Shaping a nanobody against a PadR family protein

The target is a bacterial protein containing the N-terminal domain of a PadR transcription regulator. The site of interest runs from one face of a helix across two strands and the loop between them.

Target sequence: MSVDNIKAQMRKGILEYCILLLLRDRKLYANDIIEALKEADLIVVEGTLYPLLSRLKRAGLLSYNKAESPQQGPPRKYYGLTEIGQRFLEQLGDNWNALEKTVNKLKNNSFILPANENTL

Starting nanobody (VHH): QVQLVESGGGLVQPGGSLRLSCAASGFTIDDAWMYWVRQAPGKGPEWLSHMSPGGGEKKYTDSVKGRFTISRDNAKNTLYLQMNSLKPDDTAVYYCVAEEDGVDDEYYWGQGTQVTVSS

In silico complex, binder last:
Amino acid sequence: MSVDNIKAQMRKGILEYCILLLLRDRKLYANDIIEALKEADLIVVEGTLYPLLSRLKRAGLLSYNKAESPQQGPPRKYYGLTEIGQRFLEQLGDNWNALEKTVNKLKNNSFILPANENTL
Amino acid sequence: QVQLVESGGGLVQPGGSLRLSCAASGFTIDDAWMYWVRQAPGKGPEWLSHMSPGGGEKKYTDSVKGRFTISRDNAKNTLYLQMNSLKPDDTAVYYCVAEEDGVDDEYYWGQGTQVTVSS
Repeated sequence: MSVDNIKAQMRKGILEYCILLLLRDRKLYANDIIEALKEADLIVVEGTLYPLLSRLKRAGLLSYNKAESPQQGPPRKYYGLTEIGQRFLEQLGDNWNALEKTVNKLKNNSFILPANENTL
Repeated sequence: QVQLVESGGGLVQPGGSLRLSCAASGFTIDDAWMYWVRQAPGKGPEWLSHMSPGGGEKKYTDSVKGRFTISRDNAKNTLYLQMNSLKPDDTAVYYCVAEEDGVDDEYYWGQGTQVTVSS
């Protein structure tokens, strides 16, 4: 197992949450999602993004509409959260905050070990 | 196999009307995004109108809004384009196009039907 493998697994675990965060108050085209993630230092290509969008849509967390029919090409899909997606995002936010606190506690050694001294 | 077969094109005078049909097979049109696209000689494709899965949303480009109407008959698995108040600028090959509901951009094209608007 390489460091790159572990990094890839950690990123994959948060990508869906990041997509929901981006869509919480706006509707975006897929290329806008890629650019917004890039601005947040998270590089995602279309081959990675579309399977994630498909999974979130099947789960009922996001939907898409089509823009007006432009003269030069097919109407583009723009994505947004459903009502279920908004509620799910809140629950994920709470879970993320709890995980962040756990990680920070362990990194800073600011926890009390259940020591053998306490188990008599 | 997905197939789309357009019909109903022909020669018509300015101000006239035509109804285009698109018979679909290999999928159910009610489950797909359906489009009408035209291509005039020497021009790129123009995406005129679309209808959402289930038929709840219909959209039109400005050049045909108010003159053209997209519709479907799910029992016949057929898409229609009613074209009224036709102008010489509407002369083109008209294509029926289908896209499966999803995030992938996969499009299926018919062979096209010629519409000629001339005095």

On the target, the helix supplies Tyr50, Leu53, Ser54 and Lys57, and the strands supply Tyr64, Asn65, Lys66 and Tyr79. The loop includes Pro70, Gln71, Gln72, Pro74, Pro75 and Lys77. Numbering is sequential along each chain and follows no antibody scheme.

All structures and binding outcomes here are computed, and none has been checked by experiment. Each step mutates the template, meaning the best nanobody so far.

Does predicted binding survive p.Ser52Asn in CDR2 and p.Asp104Glu in CDR3 intact? The starting nanobody cannot be placed reliably on the target, so neither old residue has known contacts. Yes, it survives and improves, and this variant becomes the template. Glu104 makes a backbone hydrogen bond to target Lys77, while Asn52 finds no steady partner. A backbone bond does not explain a preference for glutamate, and either mutation could be responsible.

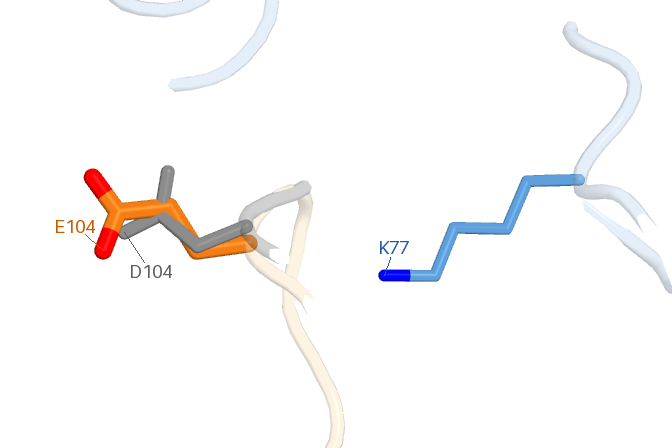
The p.Asp104Glu mutation beside target Lys77, with the old side chain gray, the new one orange and the target blue. Only one of the repeated predictions is pictured each time, with dashes for its possible hydrogen bonds; the text follows the consensus of the predictions, so the two can differ.

Does combining p.Val103Trp and p.Glu104Gln enhance modelled binding? Both CDR3 residues make backbone hydrogen bonds to target Lys77, and Val103 rests against target Tyr50, Leu53 and Ser54. No, it reduces predicted binding, and no dependable pose remains. Tryptophan may be too large for the space beside the helix, although the lost charge at 104 could also matter.

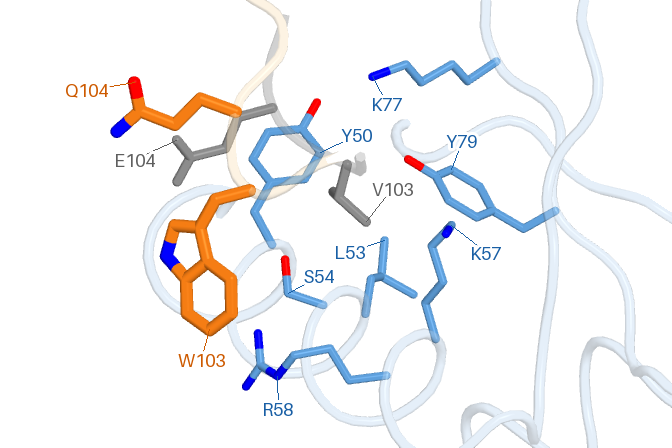
The p.Val103Trp and p.Glu104Gln variant laid onto the template's pose, with target Tyr50, Leu53, Ser54 and Lys77.

Does p.His50Phe, at a CDR2 residue touching target Pro75, give better predicted affinity than the template has? Yes, better affinity is expected, and the mutation is kept. Phe50 lies against both Pro75 and Lys66 of the target, while the binder's Tyr35 stops packing against that lysine. A nonpolar ring plausibly suits the proline ring and the lysine's hydrocarbon stem better than polar histidine does.

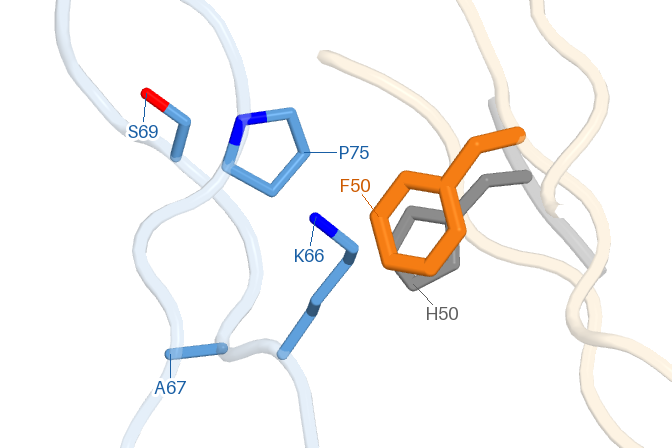
The p.His50Phe mutation with target Lys66, Ala67, Ser69 and Pro75.

Is p.Gly54Lys with p.Gly102Lys an upgrade? Gly54 in CDR2 has no steady contact, while Gly102 in CDR3 makes backbone hydrogen bonds to target Tyr64 and Lys77. Yes, it is a predicted upgrade, and both lysines join the template. Lys102 keeps those bonds and Lys54 remains unengaged. Nearby, the binder's Asp101 gains a backbone hydrogen bond to target Lys57, and its Glu104 gains a hydrogen bond to target Ser54. Replacing a flexible glycine may settle CDR3, though this step cannot separate the two mutations.

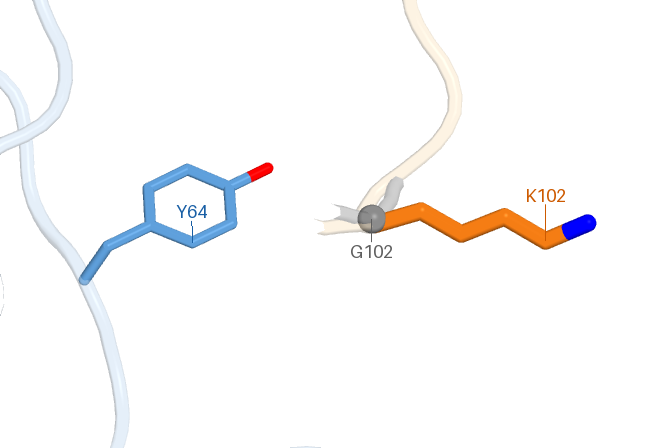
The p.Gly102Lys mutation beside target Tyr64.

Does modelled binding survive p.Trp33Tyr and p.Asp101Met intact? Trp33 in CDR1 lies across target Tyr64, Asn65 and Lys66. Asp101 in CDR3 holds target Lys57 through a salt bridge and a backbone hydrogen bond, and both binder residues hydrogen-bond to target Tyr64. No, it weakens sharply, leaving no reliable pose. The smaller ring and the missing negative charge are both plausible causes.

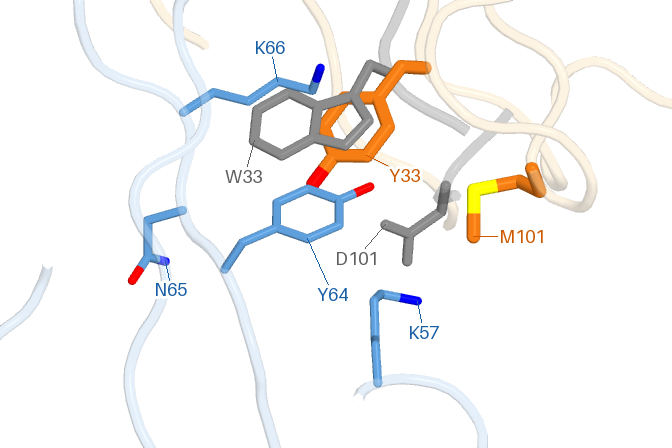
The p.Trp33Tyr and p.Asp101Met mutations with target Lys57, Tyr64, Asn65 and Lys66.

Does the p.Trp33Phe and p.Tyr107Met variant enhance predicted binding? Trp33 covers the target strand and bonds to its Tyr64, while Tyr107 in CDR3 leans on target Pro74. No, it greatly reduces computed binding. Both replacements keep their packing partners, but phenylalanine cannot supply tryptophan's hydrogen bond. The binder's Asp101 also loses its bond to target Tyr64, and its Val103 leaves target Tyr79. New hydrogen bonds from binder Asn52 and Glu99 apparently do not compensate. Losing the indole may be costly, but so may losing the ring at 107.

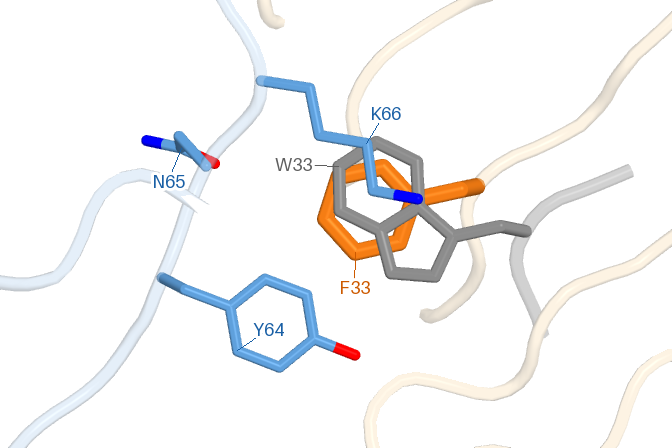
The p.Trp33Phe mutation with target Tyr64, Asn65 and Lys66.

Do p.Glu99Asp and p.Glu100Leu give better predicted affinity than the template has? In CDR3, Glu99 forms salt bridges with target Lys66 and Lys77, while Glu100 only grazes target Tyr64. No, the expected affinity is far poorer, with no convincing placement. Aspartate keeps the charge but may be too short to reach both lysines, and the leucine may add its own cost.

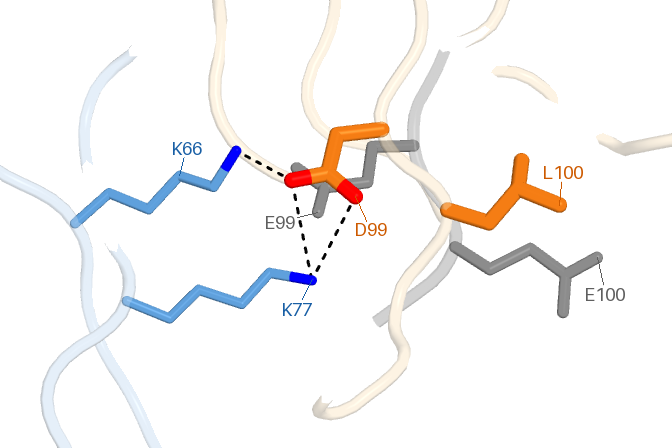
The p.Glu99Asp and p.Glu100Leu mutations with target Lys66 and Lys77.

Is p.Glu57Val with p.Glu99Ile an upgrade? The binder's Glu57, in CDR2, brushes target Asn65 and Lys66, while Glu99 bridges target Lys66 and Lys77. No, it is a large predicted downgrade, and the pose becomes uncertain. Isoleucine cannot form salt bridges, which makes position 99 the likelier culprit, although neither mutation is tested alone.

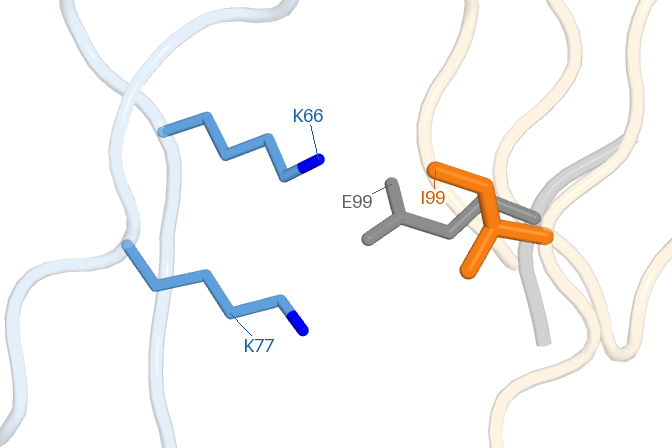
The p.Glu99Ile mutation laid onto the template's pose, with target Lys66 and Lys77.

Does predicted binding survive p.Glu106Ile and p.Tyr107Phe intact? In CDR3, Glu106 has no lasting target contact and Tyr107 sits against target Pro74. Yes, and it improves, so both mutations are carried forward. Phe107 stays on the proline, Ile106 has no steady partner, and framework Trp47 gains packing against target Gln72. The tyrosine hydroxyl seems dispensable, but the contacts do not reveal which mutation brings the gain.

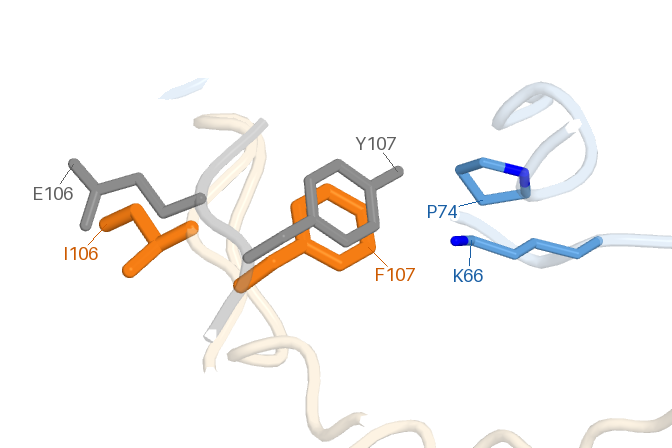
The p.Tyr107Phe and p.Glu106Ile mutations with target Lys66 and Pro74.

Does pairing p.Glu100Leu with p.Glu104Asp enhance modelled binding? Glu100 skims target Tyr64, while Glu104 hydrogen-bonds to target Ser54 and, through the backbone, to target Lys77. No, predicted binding falls steeply. Leu100 has no steady contact, and Asp104 trades both bonds for a salt bridge with target Lys57. The binder's Lys102 loses both its backbone bonds, and its Trp47 leaves target Gln72. The shorter acid may draw CDR3 out of alignment, though leucine could contribute. A new salt bridge evidently does not guarantee a better design.

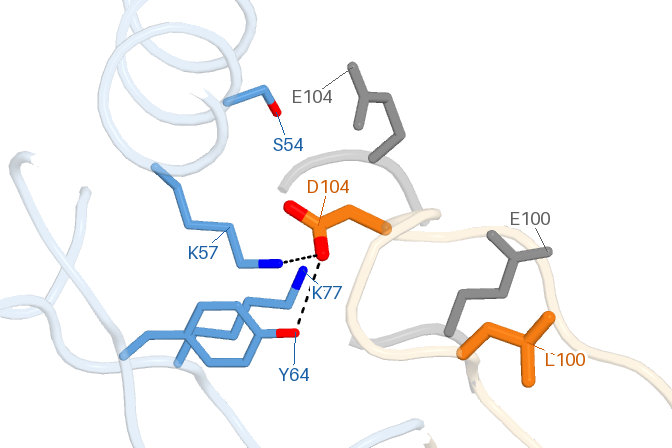
The p.Glu104Asp and p.Glu100Leu mutations, with the template laid onto the new pose, beside target Ser54, Lys57, Tyr64 and Lys77.

Do p.Tyr35Ile and p.Asp105Asn improve on the template's predicted affinity? Tyr35 in CDR1 hydrogen-bonds to target Lys66 and touches target Pro74, and Asp105 in CDR3 forms a salt bridge with target Lys77. No, computed affinity is much poorer. Both replacements make only glancing contacts. The binder's Trp33 loses its bond to target Tyr64, and its Trp47 loses contacts with target Gln71 and Gln72, although Trp47 and Val103 find new ones. Removing two polar partners of the target's lysines probably unsettles the wider interface.

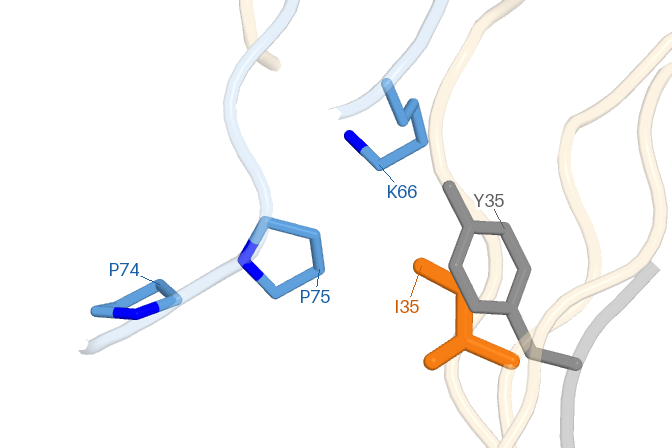
The p.Tyr35Ile mutation with target Lys66, Pro74 and Pro75.

Is p.Tyr35Arg with p.Asp101Tyr an upgrade? Tyr35 engages target Lys66 and Pro74, and Asp101 engages target Lys57 and Tyr64. No, it is a severe modelled downgrade, with no trustworthy pose. Adding a positive charge near one target lysine while removing a negative charge near another is likely to be unfavorable.

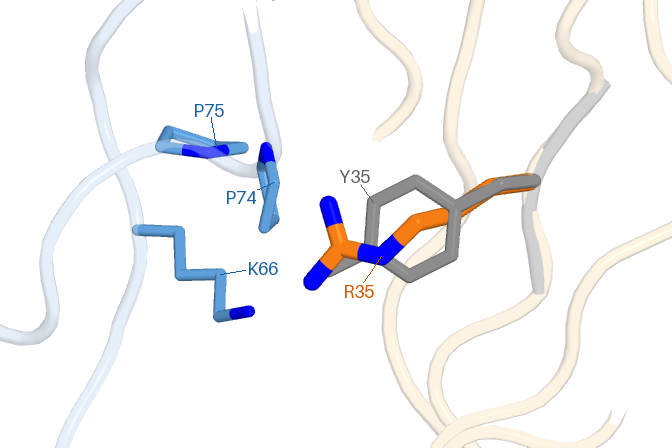
The p.Tyr35Arg mutation laid onto the template's pose, with target Lys66, Pro74 and Pro75.

Does predicted binding survive p.Asp101Tyr alone, given the aspartate's links to target Lys57 and Tyr64? No, it weakens greatly. Tyr101 packs against both residues and keeps the backbone bond to target Lys57, but the salt bridge and the bond to target Tyr64 disappear. Despite some new contacts elsewhere, the binder also loses Glu99's salt bridge to target Lys77 and Lys102's original backbone bonds. This single mutation suggests that aromatic packing cannot replace a small acid that helps position CDR3.

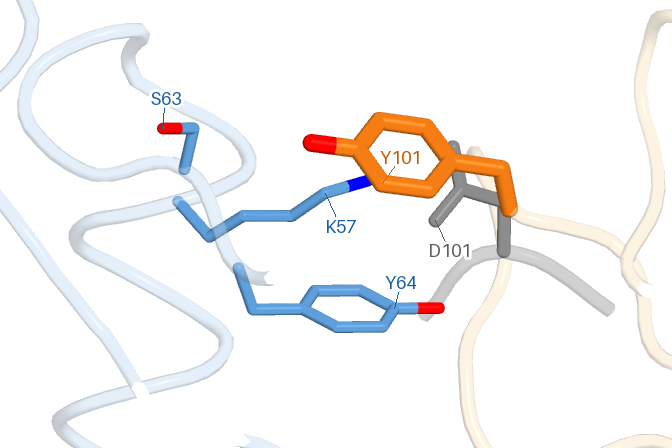
The p.Asp101Tyr mutation with target Lys57, Ser63 and Tyr64.

Does the p.Trp33Glu and p.Glu104Gln variant enhance computed binding? Trp33 spans target Tyr64 to Lys66, and Glu104 bonds to target Ser54 and Lys77. No, it strongly reduces predicted binding, and the nanobody has no clear placement. An acid near target Lys66 probably cannot substitute for tryptophan's broad surface, though the glutamine may share the blame.

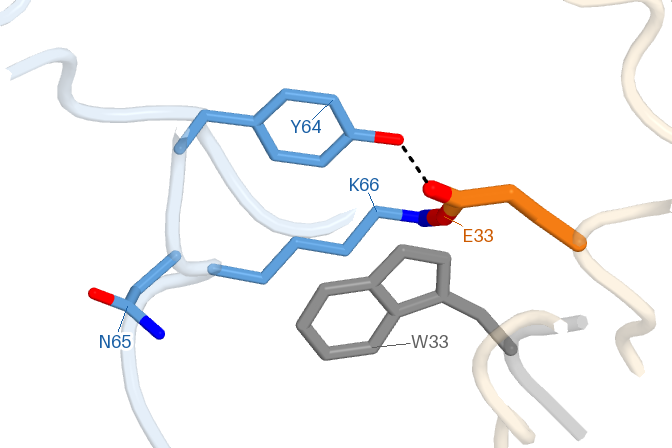
The p.Trp33Glu mutation with target Tyr64, Asn65 and Lys66.

Do p.Glu99Lys and p.Val103Ile give better modelled affinity than the template has? Glu99 pairs with target Lys66 and Lys77, while Val103 nestles against target Tyr50, Leu53, Ser54 and Lys57. No, predicted affinity is far poorer, and no reliable pose emerges. Reversing the charge between two lysines probably causes repulsion, which would mask any effect of the slightly larger isoleucine.

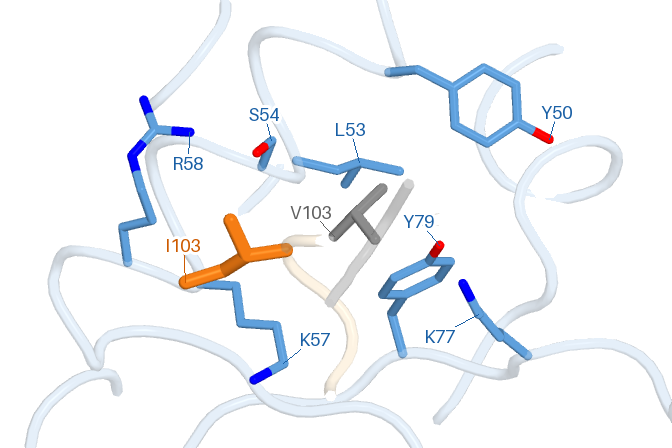
The p.Val103Ile mutation laid onto the template's pose, with target Tyr50, Leu53, Ser54 and Lys57.

Is p.Glu99Trp with p.Asp101Glu an upgrade? Between them, the original acids form salt bridges with target Lys57, Lys66 and Lys77. No, it is a major predicted downgrade, again without a credible pose. Tryptophan puts uncharged bulk where an acid appears to be needed, so the effect of lengthening residue 101 remains unknown.

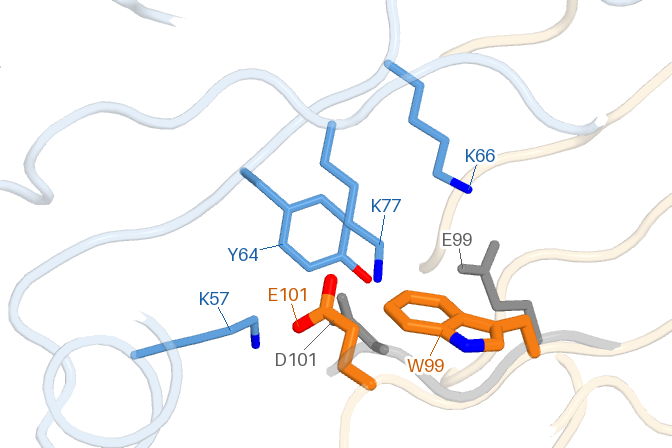
The p.Glu99Trp and p.Asp101Glu variant laid onto the template's pose, with target Lys57, Tyr64, Lys66 and Lys77.

Does modelled binding survive p.Lys102Ile intact, at a residue whose backbone bonds to target Tyr64 and Lys77? No, it weakens sharply, even though Ile102 keeps both bonds. Farther away, binder Tyr35 shifts from target Pro74 to Pro75, binder Trp47 leaves target Gln72, and binder Phe50 leaves target Pro70. The local contacts do not explain the drop. Isoleucine branches close to the backbone and may alter the loop's shape enough to tilt the nanobody.

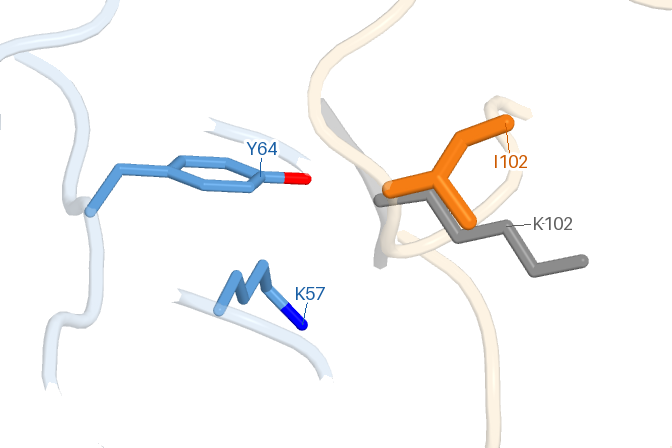
The p.Lys102Ile mutation with target Lys57 and Tyr64.

Does the reversion p.Lys102Gly, at that same link to target Tyr64 and Lys77, enhance predicted binding? No, it reduces it. Gly102 keeps both backbone bonds, but the binder's Asp101 loses the backbone bond to target Lys57 that appeared when the lysines were introduced. Because binder Lys54 is still present, this step shows that Lys102 contributes in its own right. Lysine may support a loop shape that neither flexible glycine nor branched isoleucine holds as well, though its charge could also matter.

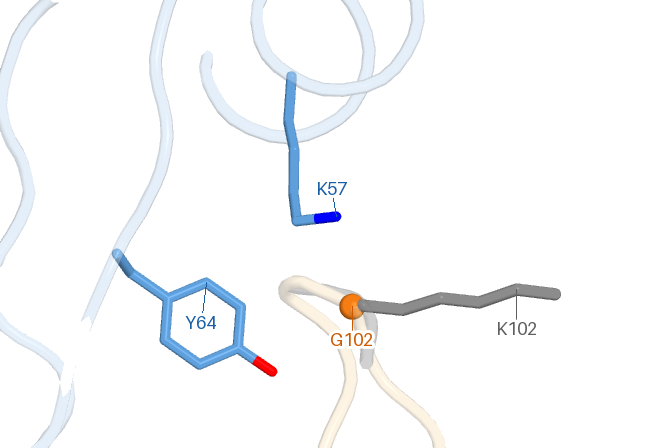
The p.Lys102Gly mutation with target Lys57 and Tyr64.

The best design overall carries p.His50Phe, p.Ser52Asn, p.Gly54Lys, p.Gly102Lys, p.Asp104Glu, p.Glu106Ile and p.Tyr107Phe. It is predicted to bind far better than the starting nanobody, with moderate confidence in the modelled interface.

Final sequence: QVQLVESGGGLVQPGGSLRLSCAASGFTIDDAWMYWVRQAPGKGPEWLSFMNPKGGEKKYTDSVKGRFTISRDNAKNTLYLQMNSLKPDDTAVYYCVAEEDKVEDIFYWGQGTQVTVSS

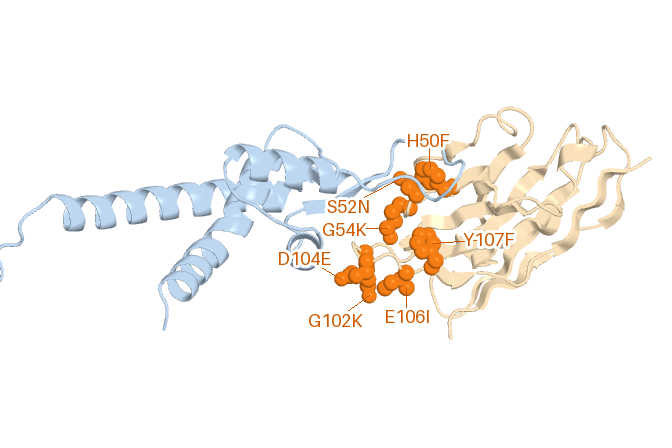
The whole final complex, with the target pale blue, the nanobody pale orange and the side chains that differ from the start as orange spheres.

Against this target, the predictions favor a CDR3 with acids placed to meet three lysines. The binder's Glu99 pairs with target Lys66 and Lys77, its Asp101 with target Lys57, and its Asp105 with target Lys77. Binder residues 101 to 104 add a run of backbone hydrogen bonds, with lysine preferred over glycine or isoleucine at 102, a compact valine against the helix at 103, and glutamate reaching target Ser54 from 104.

Around that loop, the predictions favor aromatic side chains. On the binder, Trp33 and Tyr35 combine packing with hydrogen bonds to the target strand, while Trp47, Phe50 and Phe107 meet the target's proline-rich loop. Framework Tyr60 and Thr61 add hydrogen bonds to target Ser69 and Pro70. Single mutations support the choices at 50, 101 and 102 most directly, and the others rest on paired mutations or modelled contacts.

The predictions disfavor removing or reversing the charges that face the lysines, shortening the glutamates at 99 and 104, shrinking the aromatics at 33 and 35, and adding bulk at 103. They also warn against accepting one new contact at the cost of CDR3's backbone hydrogen bonds.